# Designing an antibody Fv against a bacterial acylphosphatase

The target is a bacterial acylphosphatase, with this sequence: MSAERLRRVHGVVHGFVQGVGFRAYARRQAATCGVSGWVRNRADGAVEFCAEGSVTAVEEYLTAMRRGPGYSEVEQVAVLKDEFIELPSGNGFEIRF

The starting Fv, with its heavy chain (HC) and light chain (LC) each numbered sequentially, is: VH: QVQLQQSDAELVKPGASVKISCKASGYTFTTRNMHWVKQKPEQGLEWIGYIYPGDGDTKYNEKFKGKATLTADKSSSTAYMQLNSLTSEDSAVYFCKMRAFGYWGQGTTLTVSS VL: DIVMTQSQKFMSTSLGNRVSVTCKASQNILGGVAWFQQKPGQSPKTLIYSNSRRHSGVPDRFTGSGSGTDFTLTINNVQSEDLAEYFCQQFMKPQLTFGGGTKLEIK

Predicted structure:
């Protein structure tokens, strides 16, 4: 079986999403879904992320981002870029500051 | 179009219980928190708690633990708040609200009178 | 508890003026504040979230600003339908709290 295509998404989570444990949740979900990338708080109150992995893994991750942790209130996950990629850009998932 | 339709006003005696309903339409009921808020005249707004109808997860303002119980019925897209051991302090307008910054129900007036 | 204080309980203005409603938090607010409008006899309506983002359908004469502990709702070109009470709100674990409200009168 050929490997599923790789996908990378750059997105922004809007809503009540800072001060609610979102970045820690995002990292836990990355491990669960099998994606690599990063997450950070933006100055405007949003949470920005990049996620890459198999098409299925990235789709599961986007679903998790739309849910958020229990105290969060996600209004929208805005996808800024969504592309197929040939090679992963790295391993692991980090919280950026 | 999002709508939250709450049950009618209630007049009850102290010590009783009441269950207020909030029927949701125009969105996927199971994927958004439903909040409950108390408003007394001239005393502003107090958050009671929320329920996530998808899995029944609840969070309560500590002040309302034991007073309020939040439930949801996914099949009817209806959230409920039960208030127990009513006193005159519970007389207020109660709102359901979809998300912390979203749409509000029309309110349900509760009057607790001896 | 995070206390949201609206020190102006009442404000009066004239049509076309600019008015600012203030809200102060007892500690830094991550994720920002929301602003609600409640017209007499009606349920509240969301105006602003995340300090400055307008909710759908809200006229651009409503603007939000501030960060940290100090937040402002500004109404430009006040119109007769702006007669209402205005509340700020924060939603940061473990609680959601509201300001006490500011009633706007229009002469």

All structures and effects on binding described here come from computation, not from experiment.

## Trial 1: HC F101→H

When it comes to HC F101→H, predicted binding gets worse. In the starting design, this CDR-H3 phenylalanine rests against target F16, E73 and E75, all on strands. With histidine, the complex cannot be placed reliably, so there are no new contacts to compare. A more polar ring may be a poorer neighbor for target F16, but that is a guess. The starting design remains the current lead.

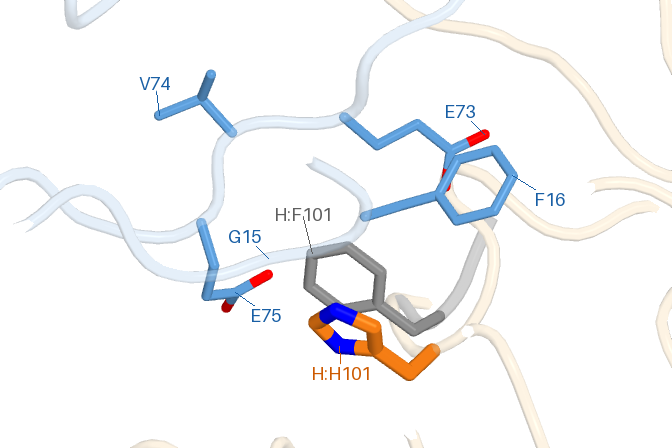
HC F101→H near target F16, E73 and E75, with the old side chain in gray, the new one in orange and target residues in blue. Each close-up shows one of several predicted models, with close polar atoms joined by dashes; the text goes by what most predictions agree on, which may be fewer bonds.

## Trial 2: HC N33→H

For the HC N33→H variant, modelled binding improves. The asparagine in CDR-H1 touches target E73 and hydrogen bonds to it. Histidine still touches that glutamate, but it hydrogen bonds to the backbone of target G70 instead and also leans on target Y71.

The larger side chain seems to help by spanning the target's loop and the neighboring strand. There are costs: HC Y50 gives up its own bond to target G70, HC K59 leaves target Y71, and LC L30 leaves target G19. The swap is carried forward.

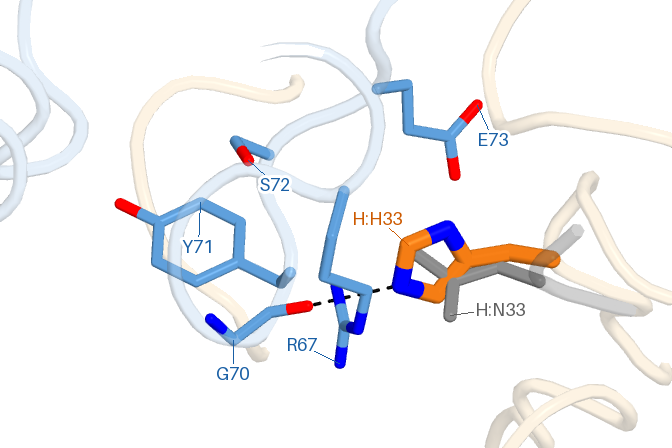
HC N33→H beside target G70, Y71 and E73.

## Trial 3: LC M92→S

Looking at LC M92→S, the computed binding verdict is favorable. In the current lead, this CDR-L3 methionine only grazes target F16, G19 and Y71. Serine keeps just a faint touch on target Y71, and HC R99 loses some close contact with target E75.

Nothing gained at the interface explains the result. Perhaps a long, flexible side chain that buries so little is better trimmed away. The serine joins the current lead.

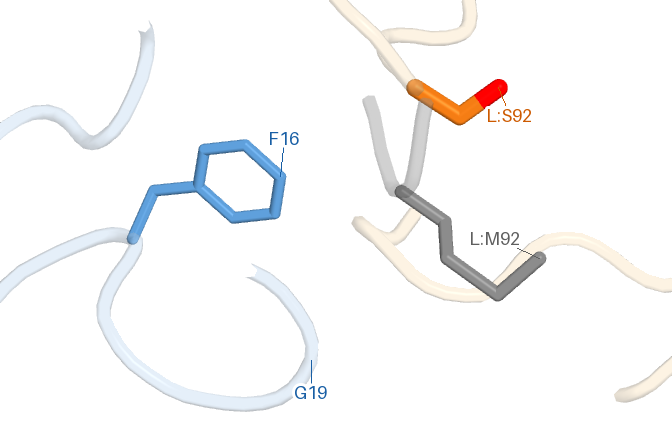
LC M92→S with target F16 and G19.

## Trial 4: HC Y52→F

HC Y52→F yields a binder predicted to be about equivalent to the current lead. The CDR-H2 tyrosine lies against R67 on a target helix, and phenylalanine does the same.

An aromatic ring offers a broad surface for an arginine to rest on, with or without a hydroxyl, so the hydroxyl appears to add little here. With no clear gain, the tyrosine stays.

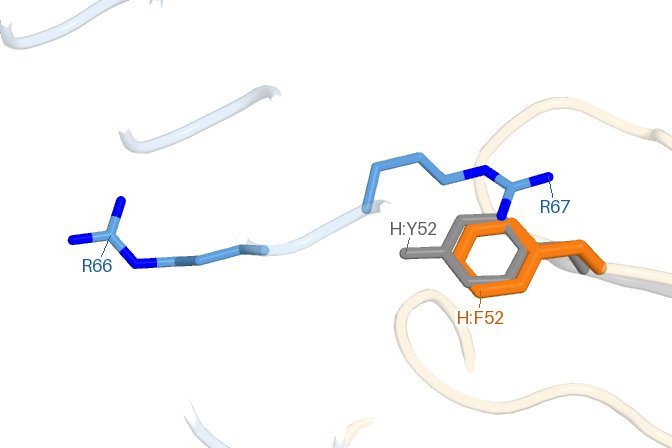
HC Y52→F next to target R66 and R67.

## Trial 5: HC H33→S/Y52→T/D57→Q/R99→Q

With HC H33→S/Y52→T/D57→Q/R99→Q, the binder is expected to bind the target much less readily. No dependable arrangement of the complex emerges, so we can only review what the old residues supplied.

HC H33 reaches target G70, Y71 and E73. HC Y52 and D57 hold target R67 with a ring and a salt bridge, respectively, while HC R99 touches target E73 and pairs with the charge of target E75. Disturbing so much at once may be the problem, but no single swap can be blamed. All four are dropped.

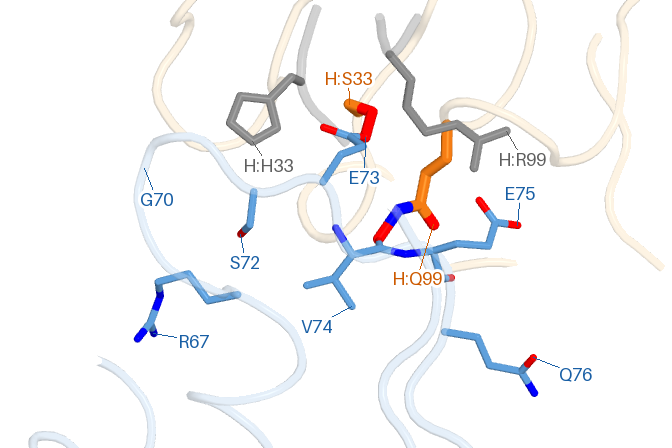
HC H33→S/R99→Q, with target R67, G70, E73 and E75 among the residues drawn.

## Trial 6: HC H33→N/Y52→R/G54→S and LC P94→S

Predicted affinity for HC H33→N/Y52→R/G54→S with LC P94→S is severely compromised. The variant has no trustworthy binding mode to inspect.

The set undoes the histidine from trial 2 and replaces the ring beside target R67 with another arginine, which could repel it. It also removes LC P94, a CDR-L3 neighbor of target Y71, and alters HC G54, which has no consistent contact. Their separate effects are unknown, and the current lead stands.

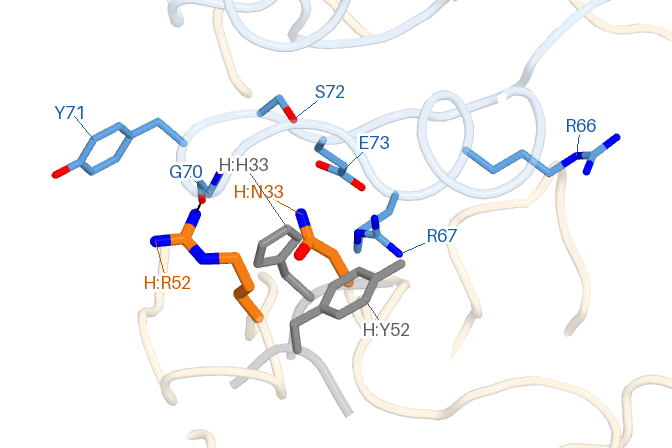
HC H33→N/Y52→R near target R67, G70, Y71 and E73.

## Trial 7: HC R99→Q and LC G31→N/R53→Q/P94→G

When it comes to HC R99→Q with LC G31→N/R53→Q/P94→G, modelled binding gets better. In CDR-H3, HC Q99 still touches target E73 and trades the arginine's salt bridge to target E75 for a hydrogen bond. HC R32 picks up a salt bridge to that same glutamate.

In CDR-L1, LC N31 reaches target F16, where the glycine had no lasting contact. LC G94 only brushes target Y71, which the proline sat against, and LC position 53 stays clear of the target before and after. HC H33 loses its bond to target G70.

The added contact with target F16 and the rearranged partners of target E75 could both help, but the credit belongs to the set. HC R99→Q also appeared in trial 5, a reminder that a group's result says little about any one member. All four swaps are kept.

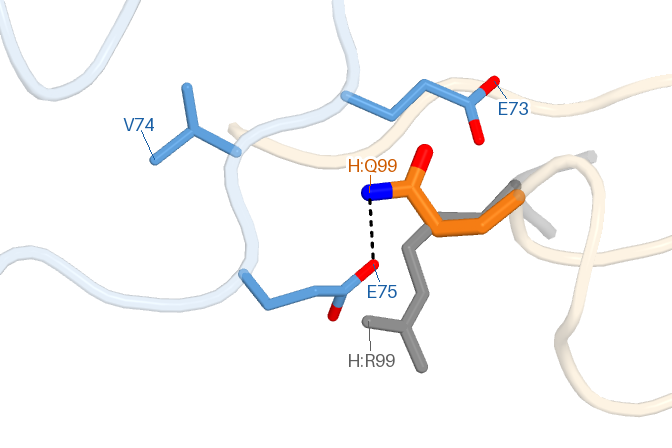
HC R99→Q alongside target E73, V74 and E75.

## Trial 8: HC Y50→E

For the HC Y50→E variant, computed binding improves. The CDR-H2 tyrosine rests on target Y71. Glutamate gives up that contact and puts a negative charge near target E73, which would normally be unfavorable.

The neighbors offer a possible explanation. HC K59 now hydrogen bonds to the backbone of target G70 and lies against target Y71, while HC A100 gains contact with target F16. Removing the bulky ring may let the lysine settle onto the loop. That apparently outweighs both the like charges and two further losses: the HC R32 salt bridge to target E75 and the HC H33 contact with target Y71. This variant becomes the current lead.

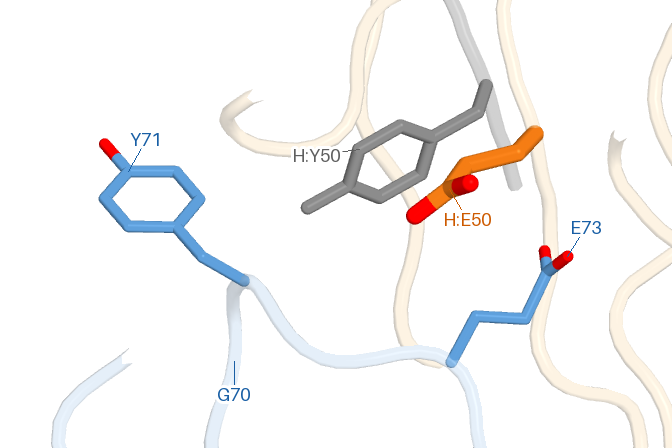
HC Y50→E with target G70, Y71 and E73.

## Trial 9: LC I29→V

Looking at LC I29→V, the predicted verdict is roughly neutral. Neither side chain at this CDR-L1 position makes sustained contact with the target.

Elsewhere, LC K93 gains contact with target Y71, while HC A100 and LC N31 lose theirs with target F16. These indirect shifts may cancel out or simply matter little. The isoleucine is retained.

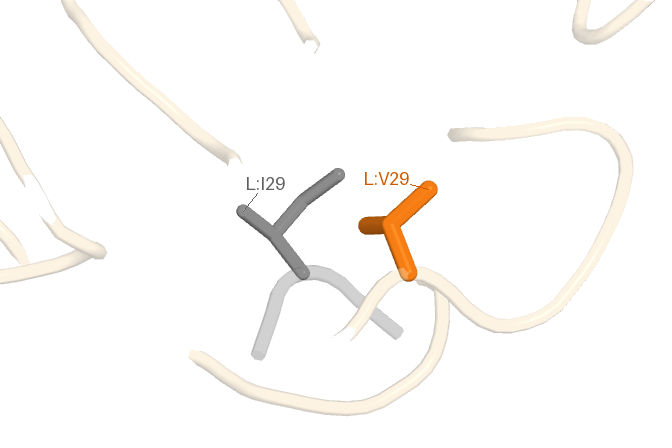
LC I29→V, with no target residue close enough to be drawn.

## Trial 10: HC K59→T

HC K59→T yields what is predicted to be a far looser binder. The CDR-H2 lysine bonds to the backbone of target G70 and runs along target Y71. Threonine makes no regular contact with the target.

Reach is the likely issue: lysine has a long hydrocarbon stem for the ring and an amine at its tip for the backbone, while threonine is short and branched. Relieving the like-charge encounter with target R67 does not compensate. The lysine stays, and the result fits the explanation offered in trial 8.

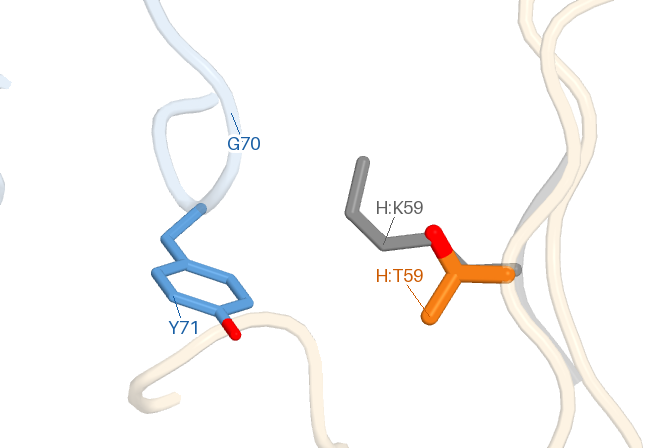
HC K59→T beside target G70 and Y71.

## Trial 11: HC Y52→Q

With HC Y52→Q, the binder is expected to engage the target far less readily. Glutamine fails to keep the tyrosine's contact with target R67, and the binder shifts position. HC D55 and D57 both lose their salt bridges to that arginine, and HC R32 loses its bond to the backbone of target E75.

New contacts, from HC H35 to target E73 and from HC F101 to target G15 and E75, do not make up the difference. Since phenylalanine was tolerated, the ring seems to be what matters, perhaps by holding target R67 where the two aspartates can reach it. The swap is discarded.

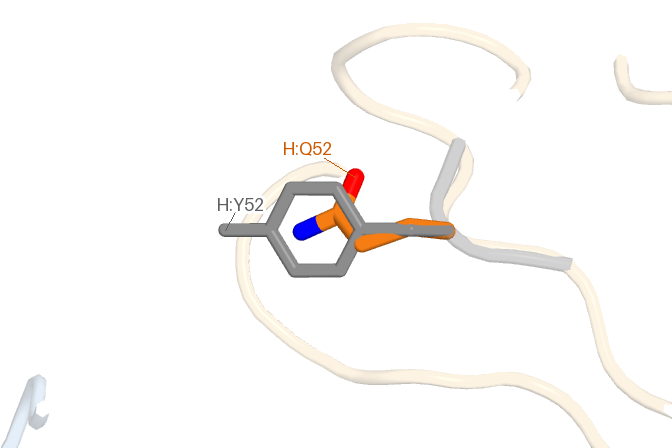
HC Y52→Q, with the old binder laid onto the new pose and no target residue close enough to be drawn.

## Trial 12: LC F91→N

Computed affinity for LC F91→N is heavily compromised. This CDR-L3 phenylalanine sits against both target F16 and E73, and with asparagine the complex has no convincing arrangement.

A small polar amide probably cannot replace the broad nonpolar surface that covers those two strand residues. Only one replacement is tested here, so the need for a ring is an inference. The current lead keeps its phenylalanine.

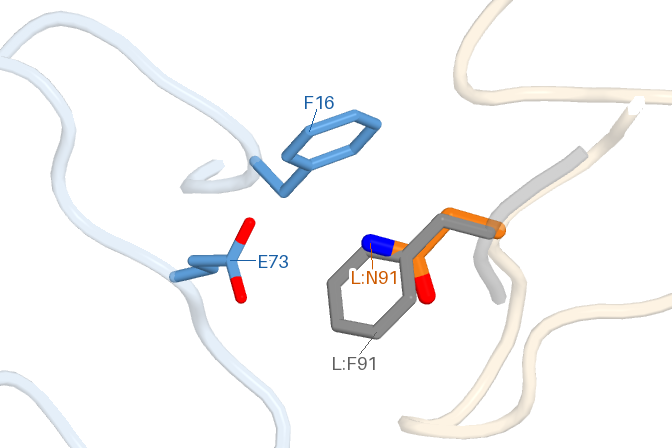
LC F91→N laid onto the earlier design's pose, with target F16 and E73.

## Trial 13: HC F101→T

When it comes to HC F101→T, predicted binding stays about where it was. In the current lead, the phenylalanine's only target partner is F16, and threonine keeps that contact.

An aromatic ring therefore seems dispensable here, and a somewhat polar side chain can serve. Polarity alone cannot be the whole story behind trial 1, although histidine was tested on a different background. The swap is not adopted.

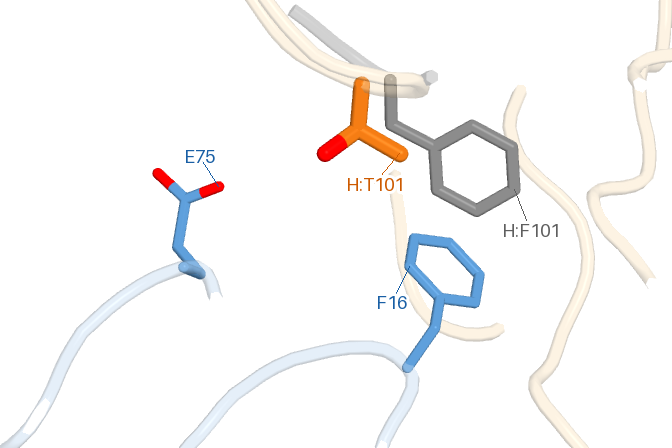
HC F101→T near target F16 and E75.

## Trial 14: HC Y52→N/F101→D and LC K93→P/G94→W

For HC Y52→N/F101→D with LC K93→P/G94→W, modelled binding deteriorates sharply. The variant cannot be positioned on the target with any certainty.

The HC swaps remove the ring beside target R67 and put a charge where the binder meets target F16. The LC swaps bring a rigid proline and a bulky tryptophan to CDR-L3 positions that only skim target Y71. Trial 11 makes the loss of HC Y52 a reasonable suspect, but any of the four could contribute. None is kept.

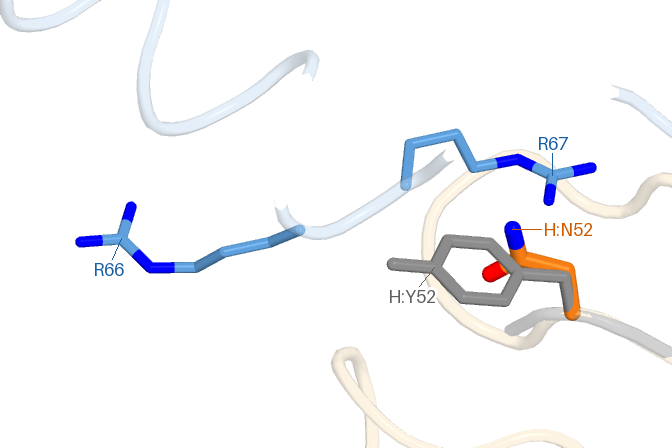
HC Y52→N laid onto the earlier design's pose, with target R66 and R67.

## Trial 15: HC F101→W

Looking at HC F101→W, the computed verdict is unfavorable. Tryptophan touches target F16 just as phenylalanine does, so the contacts do not explain the decline.

Its larger ring may fit awkwardly without finding another partner. With threonine tolerated and histidine also worse, neither size nor aromaticity alone accounts for this position's preferences. The phenylalanine remains.

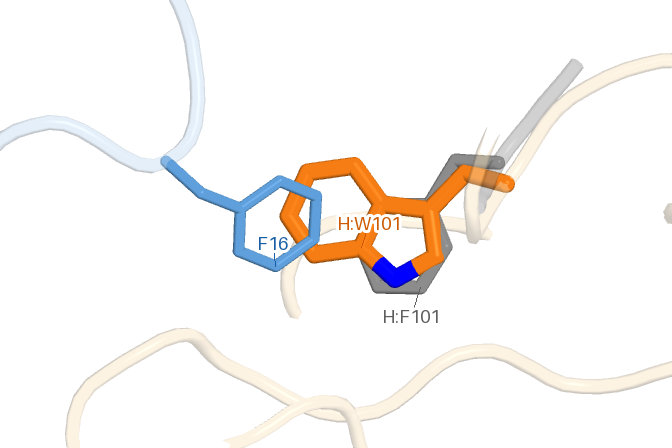
HC F101→W against target F16.

## Trial 16: HC R32→G/D55→V/K59→H and LC N31→G

HC R32→G/D55→V/K59→H with LC N31→G yields a much looser binder in the prediction. No reliable complex is available for comparison.

Each replaced residue has a role in the current lead. HC R32 bonds to the backbone of target E75, HC D55 forms a salt bridge with target R67, HC K59 holds target G70 and Y71, and LC N31 touches target F16. The damage may be spread across all these patches and cannot be assigned to one swap. The set is dropped.

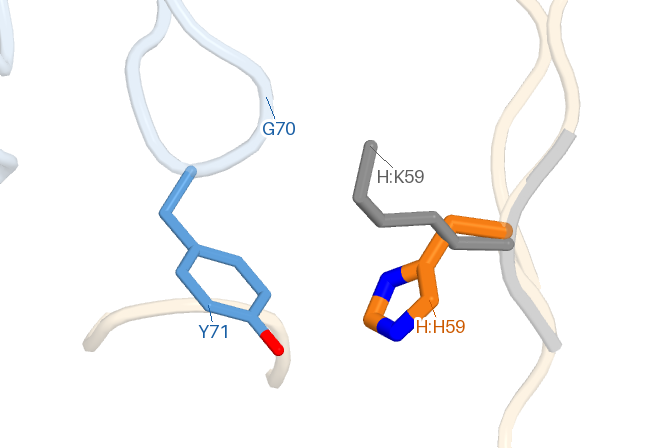
HC K59→H laid onto the earlier design's pose, with target G70 and Y71.

## The final design

The best design overall is the one from trial 8, carrying HC N33→H/Y50→E/R99→Q and LC G31→N/R53→Q/M92→S/P94→G. It is predicted to bind far better than the start, though confidence in its modelled interface is only moderate.

Its sequence is: VH: QVQLQQSDAELVKPGASVKISCKASGYTFTTRHMHWVKQKPEQGLEWIGEIYPGDGDTKYNEKFKGKATLTADKSSSTAYMQLNSLTSEDSAVYFCKMQAFGYWGQGTTLTVSS VL: DIVMTQSQKFMSTSLGNRVSVTCKASQNILNGVAWFQQKPGQSPKTLIYSNSQRHSGVPDRFTGSGSGTDFTLTINNVQSEDLAEYFCQQFSKGQLTFGGGTKLEIK

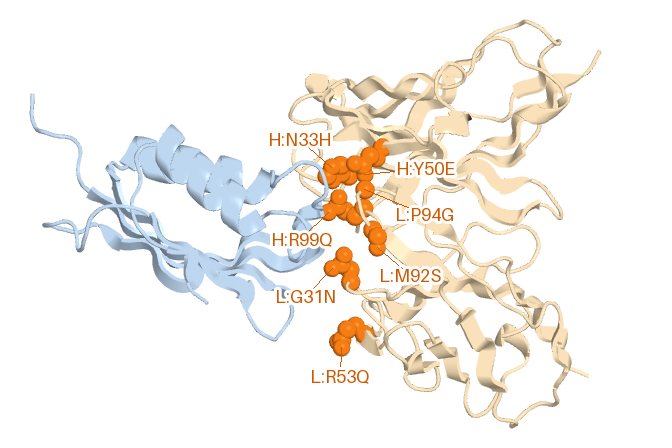
The whole final complex, with the target in pale blue, the binder in pale orange and side chains that differ from the start as orange spheres.

## What this target wants from a binder

At target R67, the predictions favor an aromatic ring at HC 52, either tyrosine or phenylalanine, accompanied by the negative charges of HC D55 and D57. At the target's G70 and Y71 loop, they favor the long reach of HC K59, with glutamate preferred over tyrosine at nearby HC 50.

On the strands, they favor a broad nonpolar side chain, LC F91, across target F16 and E73. HC A100, HC F101 and LC N31 also surround target F16, and threonine can stand in at HC 101. Target E73 receives hydrogen bonds from HC H35 and the backbone of HC A100, with histidine preferred over asparagine beside it at HC 33. HC R32 and Q99 bond to the backbone of target E75 and V74, respectively, and a salt bridge to target E75 appears optional. At the edge, serine is favored over methionine at LC 92.

The predictions argue against losing the ring at HC 52 or LC 91, shortening HC K59, placing histidine or tryptophan at HC 101, and stripping several established contacts at once.